Side-chain changes in a nanobody against a bacterial rhodanese domain-containing protein

The target, a bacterial rhodanese domain-containing protein, presents a site where aromatic and aliphatic side chains lie among acidic residues and polar loop backbone. A binder must cover the nonpolar surface without leaving polar groups cut off from both water and a partner.

Target sequence: MSYAGDITPEQAWAMLRDDPTATLVDVRTDAEWRFVGLPDLAGLGREVVCVEWVHSDGSPNLDFAQELTARVPAGPAVFLCRSGNRSIPAAELATAAGIAPSYNVLDGFEGHLDAQSHRGGTGWRALGLPWKQS

Starting nanobody sequence: QVQLQESGGGLVQPGGSLRLSCAASGFTIRRYSMSWVRQAPGEGREWVSSIDAGDGSTWYADSVKGRFTIARDNVKNTLYLLMDSLKSDDTAVYYCAKGFTEGDPGFLAYWGQGTQVTVSS

A model of the two together, with the target as the first chain:
Amino acid sequence: MSYAGDITPEQAWAMLRDDPTATLVDVRTDAEWRFVGLPDLAGLGREVVCVEWVHSDGSPNLDFAQELTARVPAGPAVFLCRSGNRSIPAAELATAAGIAPSYNVLDGFEGHLDAQSHRGGTGWRALGLPWKQS
Amino acid sequence: QVQLQESGGGLVQPGGSLRLSCAASGFTIRRYSMSWVRQAPGEGREWVSSIDAGDGSTWYADSVKGRFTIARDNVKNTLYLLMDSLKSDDTAVYYCAKGFTEGDPGFLAYWGQGTQVTVSS
């Protein structure tokens, strides 16, 4: 089954700000959270839910559905990955599991590669939305 | 409907070999990431190997690298696991599993009933 649709990072931020039941789910790897960074929802009194879609070694997260349903309450869910690809099937799975509405964040955290193989022209971080690094 | 039927398991001595087969129906195996996952008695599931959709790149858990080979036959719509140099630690039920979304290696949505591999000392 499908998902509720694609939204921009600004629309995702507005939803999280305006709806206290909404959850941001980051489906990147632990290495990406630690070394690239992640959204910072502290100003909203919230935390990002982090559940790997695939692990850093390329293996599937066999427990994704169980982790997701245990940690994401009923209500709107917004799925974020590196550039908006992994978060689509994650949002579809969430919808099939009864987490609705579930949205995909266009361009993800880091955005797409440009013609020179650089990221940073699009996405959560490029738009200046709150984020942090370790 | 999606169906996965594993076969080829059995009892084998340490150092022996087996070939597991997984006959797939209801979908085209080439279009999905396909995986072998095993579960020993009283333990959690352990990913063993995957073959990517399309180009057929292969991936292996460290515990089986150099001993196991994943392969697929797109004409017969069948996935294989060739297991060599078997050890007692390889004793488990082996499951064939299909990815959720075309081309994506993430969540394994469909599983067979499994085939038992027993490596007796």

All structures and binding effects described here are inferred by computation, not observed. Residues are numbered sequentially along each chain, without an antibody numbering scheme.

The site combines a target loop running from W53 to D63 with the helical residues F64, A65, P89, E92 and L93. The starting nanobody meets it with CDR3 and the framework residues V37, W47 and W111. Each mutant is made from and compared with the baseline, the best design so far.

1. With F107M in CDR3, the predicted association with the target deteriorates. F107 rests against target W53, A65 and L93, whereas the mutant cannot be placed reliably. A flexible methionine probably fills this space less well than a flat ring.

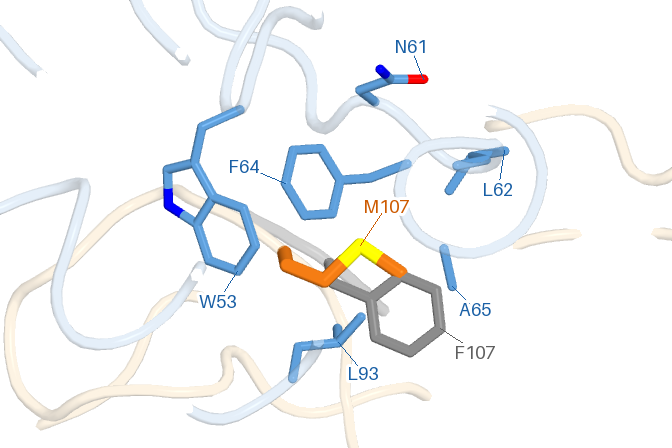
F107M near target W53, A65 and L93, with the old side chain gray, the new one orange and target residues blue. Each close-up shows one of several predicted models, with close polar atoms joined by dashes; the description keeps to bonds found in a majority of the models.

2. Binding after F100N in CDR3 is predicted to be reduced. F100 lies against target E92 and L93, and no dependable complex emerges with asparagine. The small amide presumably cannot replace the ring's nonpolar contact with this helix.

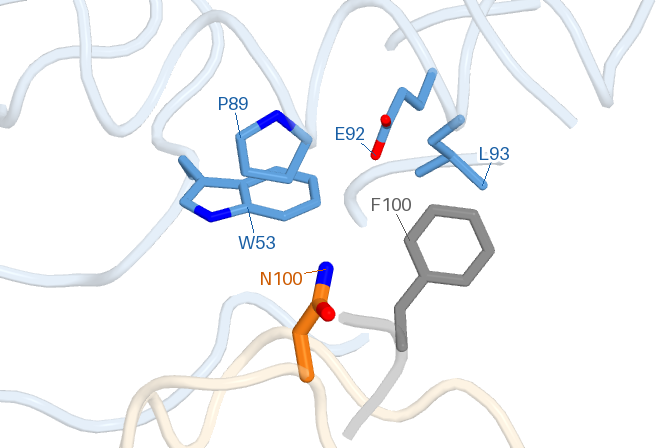
F100N laid onto the earlier design's pose, near target P89, E92 and L93.

3. In the P105N mutant, modelled binding is stronger than in the baseline. This CDR3 proline sits against target V54, while asparagine only grazes V54, G58 and P60. Such light contacts do not explain the gain, though a freer backbone may contribute. P105N is carried forward.

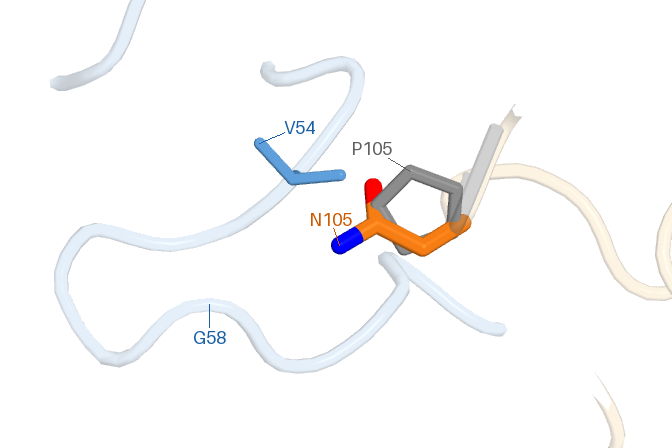
P105N beside target V54 and G58.

4. With L108E introduced in CDR3, the computed affinity falls sharply. L108 nestles against target P60 and L62, and the mutant has no convincing placement. Burying a carboxylate against these nonpolar residues is likely to be costly.

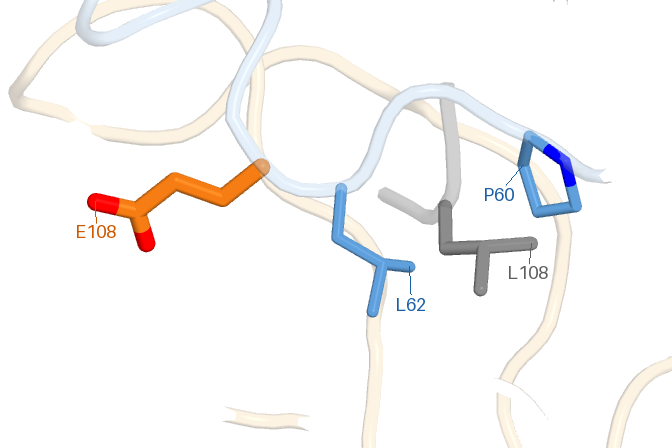
L108E laid onto the earlier design's pose, beside target P60 and L62.

5. Predicted affinity after F107Y is improved. Tyrosine keeps the contacts of phenylalanine with target W53, A65 and L93. Together with F107M, this suggests a preference for an aromatic ring, although no hydrogen bond appears that would explain the hydroxyl's benefit. F107Y joins P105N in the baseline.

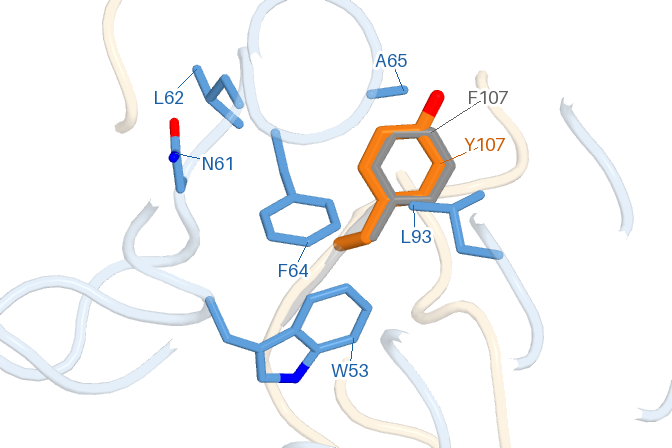
F107Y among target W53, A65 and L93.

6. With D104N in CDR3, the modelled association weakens. D104 hydrogen-bonds to target W53 and lies against W53 and P89, while asparagine holds no lasting contact. The neutral amide may be a poorer partner for the indole NH, though the lost contacts need not be the whole cause.

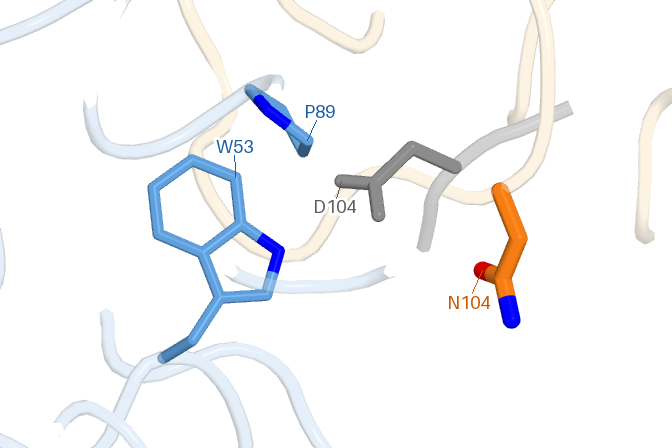
D104N beside target W53 and P89.

7. Binding after T101A in CDR3 is predicted to be about unchanged. Both residues only brush target P89 and E92, so the threonine hydroxyl seems dispensable. A hydrogen bond from binder W59, in CDR2, to the backbone of target G58 disappears without evident cost. The baseline stays as it is.

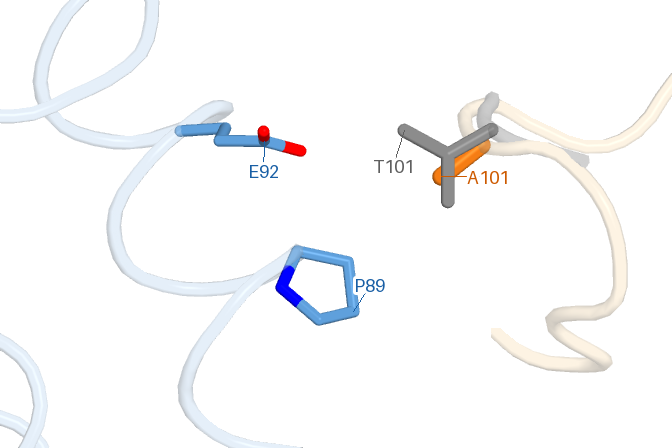
T101A beside target P89 and E92.

8. In the F100M mutant, computed binding is weaker than in the baseline. Methionine still meets target E92 and L93, but binder W59 loses its hydrogen bond and packing with target G58. A rigid phenyl ring may seat the nanobody better than a flexible chain does.

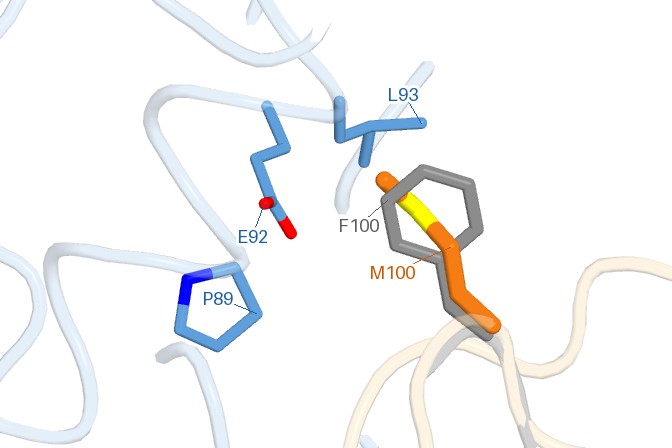
F100M near target P89, E92 and L93.

9. With I29F introduced in CDR1, the expected affinity holds steady. Neither residue makes persistent contact with the target, which plausibly explains the tolerance. The baseline is retained.

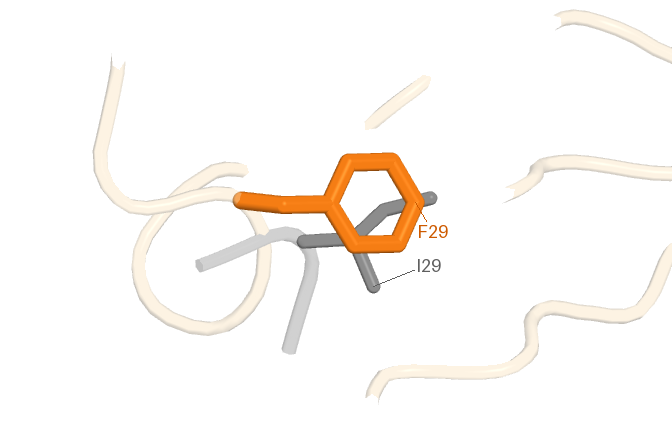
I29F, with no target residue close enough to be drawn.

10. Predicted affinity after S50W in CDR2 is greatly reduced. S50 lightly touches target P60, and the mutant yields no trustworthy complex. The indole probably needs more room than the target loop leaves.

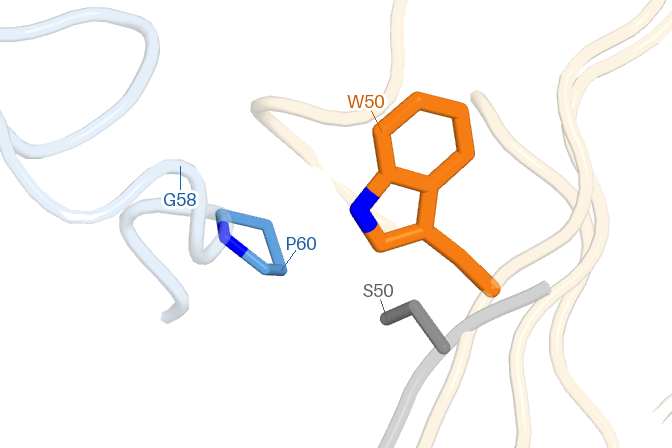
S50W near target G58 and P60.

11. With S50M and W59S in CDR2 and D104Y and G106Y in CDR3, the modelled association deteriorates severely. In the baseline, binder W59 and D104 hydrogen-bond to target G58 and W53, respectively. Binder S50 skims target P60, and G106 skims target W53, V54 and P60. The mutant cannot be positioned with confidence. Crowding and lost contacts are both plausible causes, and no single change can be blamed.

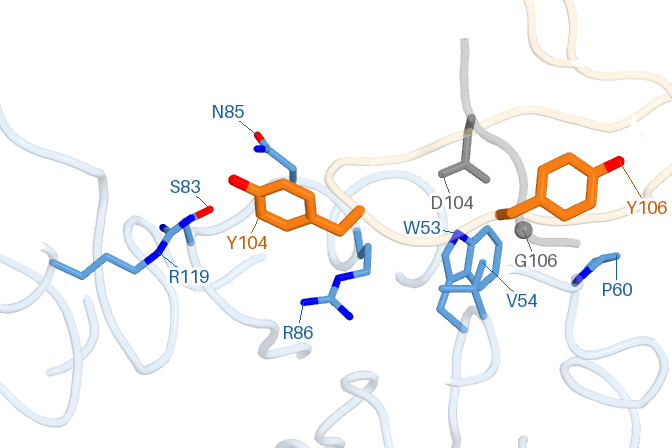
G106Y and D104Y laid onto the earlier design's pose, near target W53, V54, P60 and R86.

12. Binding after G106L is predicted to be much reduced. The glancing contacts of G106 with target W53, V54 and P60 give way to an uncertain placement. Leucine may crowd the target loop or disfavor a backbone shape that glycine allows, and either effect could also apply to G106Y.

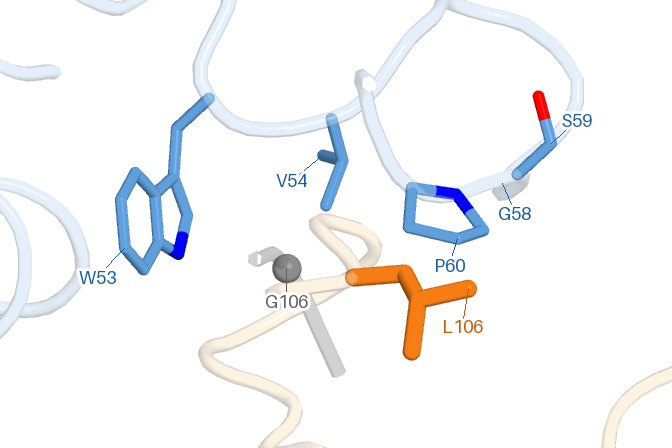
G106L laid onto the earlier design's pose, near target W53, V54 and P60.

13. In the F100Y mutant, computed binding is far weaker than in the baseline. Tyrosine keeps contact with target E92 but loses L93, and binder W59 no longer bonds to or rests on target G58. The added hydroxyl, favorable at binder position 107, may here push the ring off its nonpolar seat.

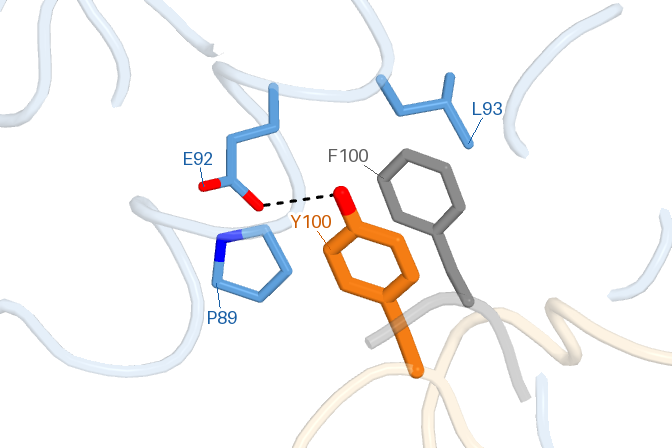
F100Y near target P89, E92 and L93.

14. With I29F in CDR1 and G99A, T101A and N105P in CDR3 introduced together, the predicted affinity rises. Binder positions 29 and 99 have no sustained target contact before or after. The faint contacts of position 101 narrow from target P89 and E92 to P89, and those of position 105 from target V54, G58 and P60 to P60. These contacts do not account for the gain. I29F and T101A are each about neutral alone, and N105P reverses an earlier favorable change. An effect on loop shape is possible, but G99A is not tested alone and cannot take the credit. All four changes enter the baseline.

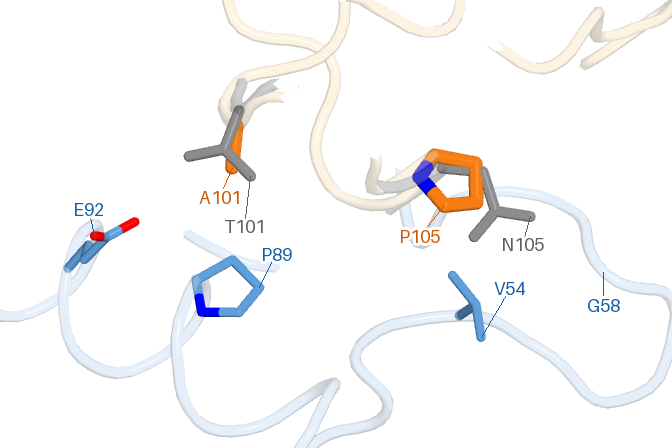
N105P and T101A near target V54, G58, P89 and E92.

15. Expected affinity after D104S is about unchanged. Serine gives up the hydrogen bond to target W53 and the packing against W53 and P89, and binder W59 loses its hold on target G58. The contacts do not explain why this is tolerated when D104N is not, although the two mutants start from different baselines. The aspartate's hydrogen bond appears inessential in this setting. The baseline keeps D104.

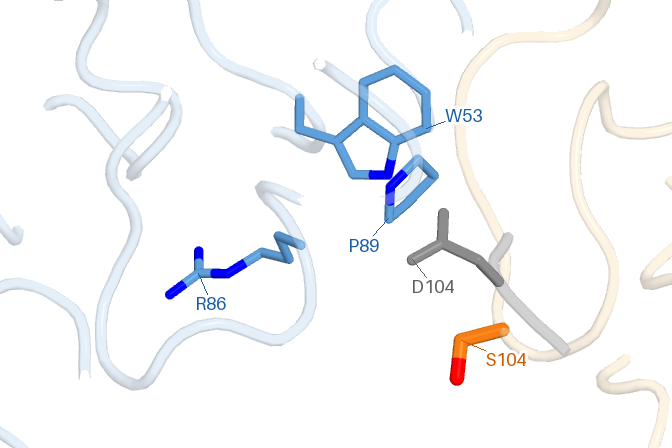
D104S near target W53, R86 and P89.

16. With F100M, G106Q, Y107K and L108F in CDR3, the modelled association deteriorates greatly. In the baseline, F100 covers target E92 and L93, Y107 covers target W53, A65 and L93, and L108 covers target P60 and L62, while G106 grazes the target loop. No reliable arrangement is found for the mutant. F100M is unfavorable alone, and bulk at 106 or charge at 107 could add to the damage, but the contributions of the four changes cannot be separated.

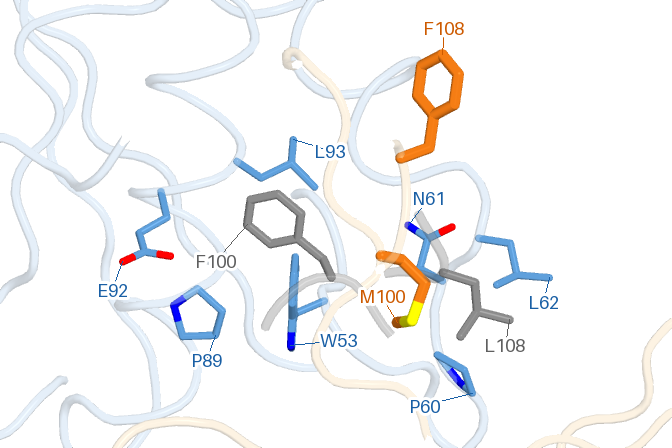
F100M and L108F near target P60, L62, E92 and L93.

The best design overall is mutant 14, which differs from the start by I29F, G99A, T101A and F107Y, with proline restored at 105. It is predicted to bind far better than the start, and its interface is modelled with moderate confidence.

Final nanobody sequence: QVQLQESGGGLVQPGGSLRLSCAASGFTFRRYSMSWVRQAPGEGREWVSSIDAGDGSTWYADSVKGRFTIARDNVKNTLYLLMDSLKSDDTAVYYCAKAFAEGDPGYLAYWGQGTQVTVSS

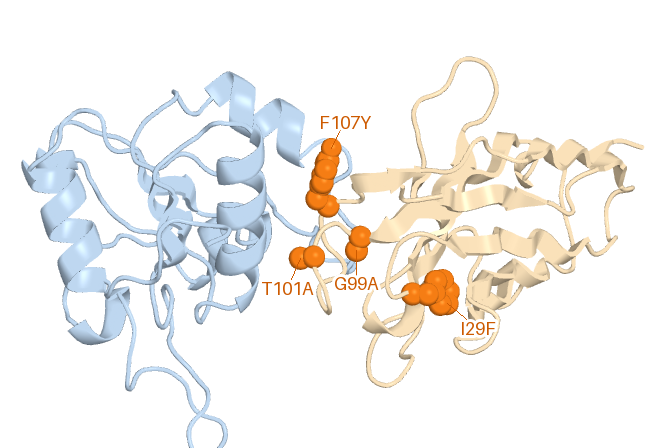
The whole final complex, with the target pale blue, the binder pale orange and side chains that differ from the start as orange spheres.

The predictions favor a binder whose CDR3 lays closely fitting nonpolar side chains across the site. Position 100 does best with phenylalanine against target E92 and L93, outperforming asparagine, methionine and especially tyrosine. Position 107 favors an aromatic ring, preferably tyrosine, against target W53, A65 and L93. Position 108 strongly favors leucine over glutamate against target P60 and L62.

Around this core, binder V37 and W111 contact target L62, and binder W47 contacts target S59 and P60. Binder R45 lies against target L62, hydrogen-bonds to its backbone and forms a salt bridge with target D63. These framework positions are not varied, so their preferences are unknown. The hydrogen bonds from binder W59 and D104 appear less critical, and positions 29, 101 and 105 allow some latitude. The predictions argue against asparagine at 104, loss of the ring at 100 or 107, negative charge at 108, and bulky replacements for the small binder residues S50 and G106.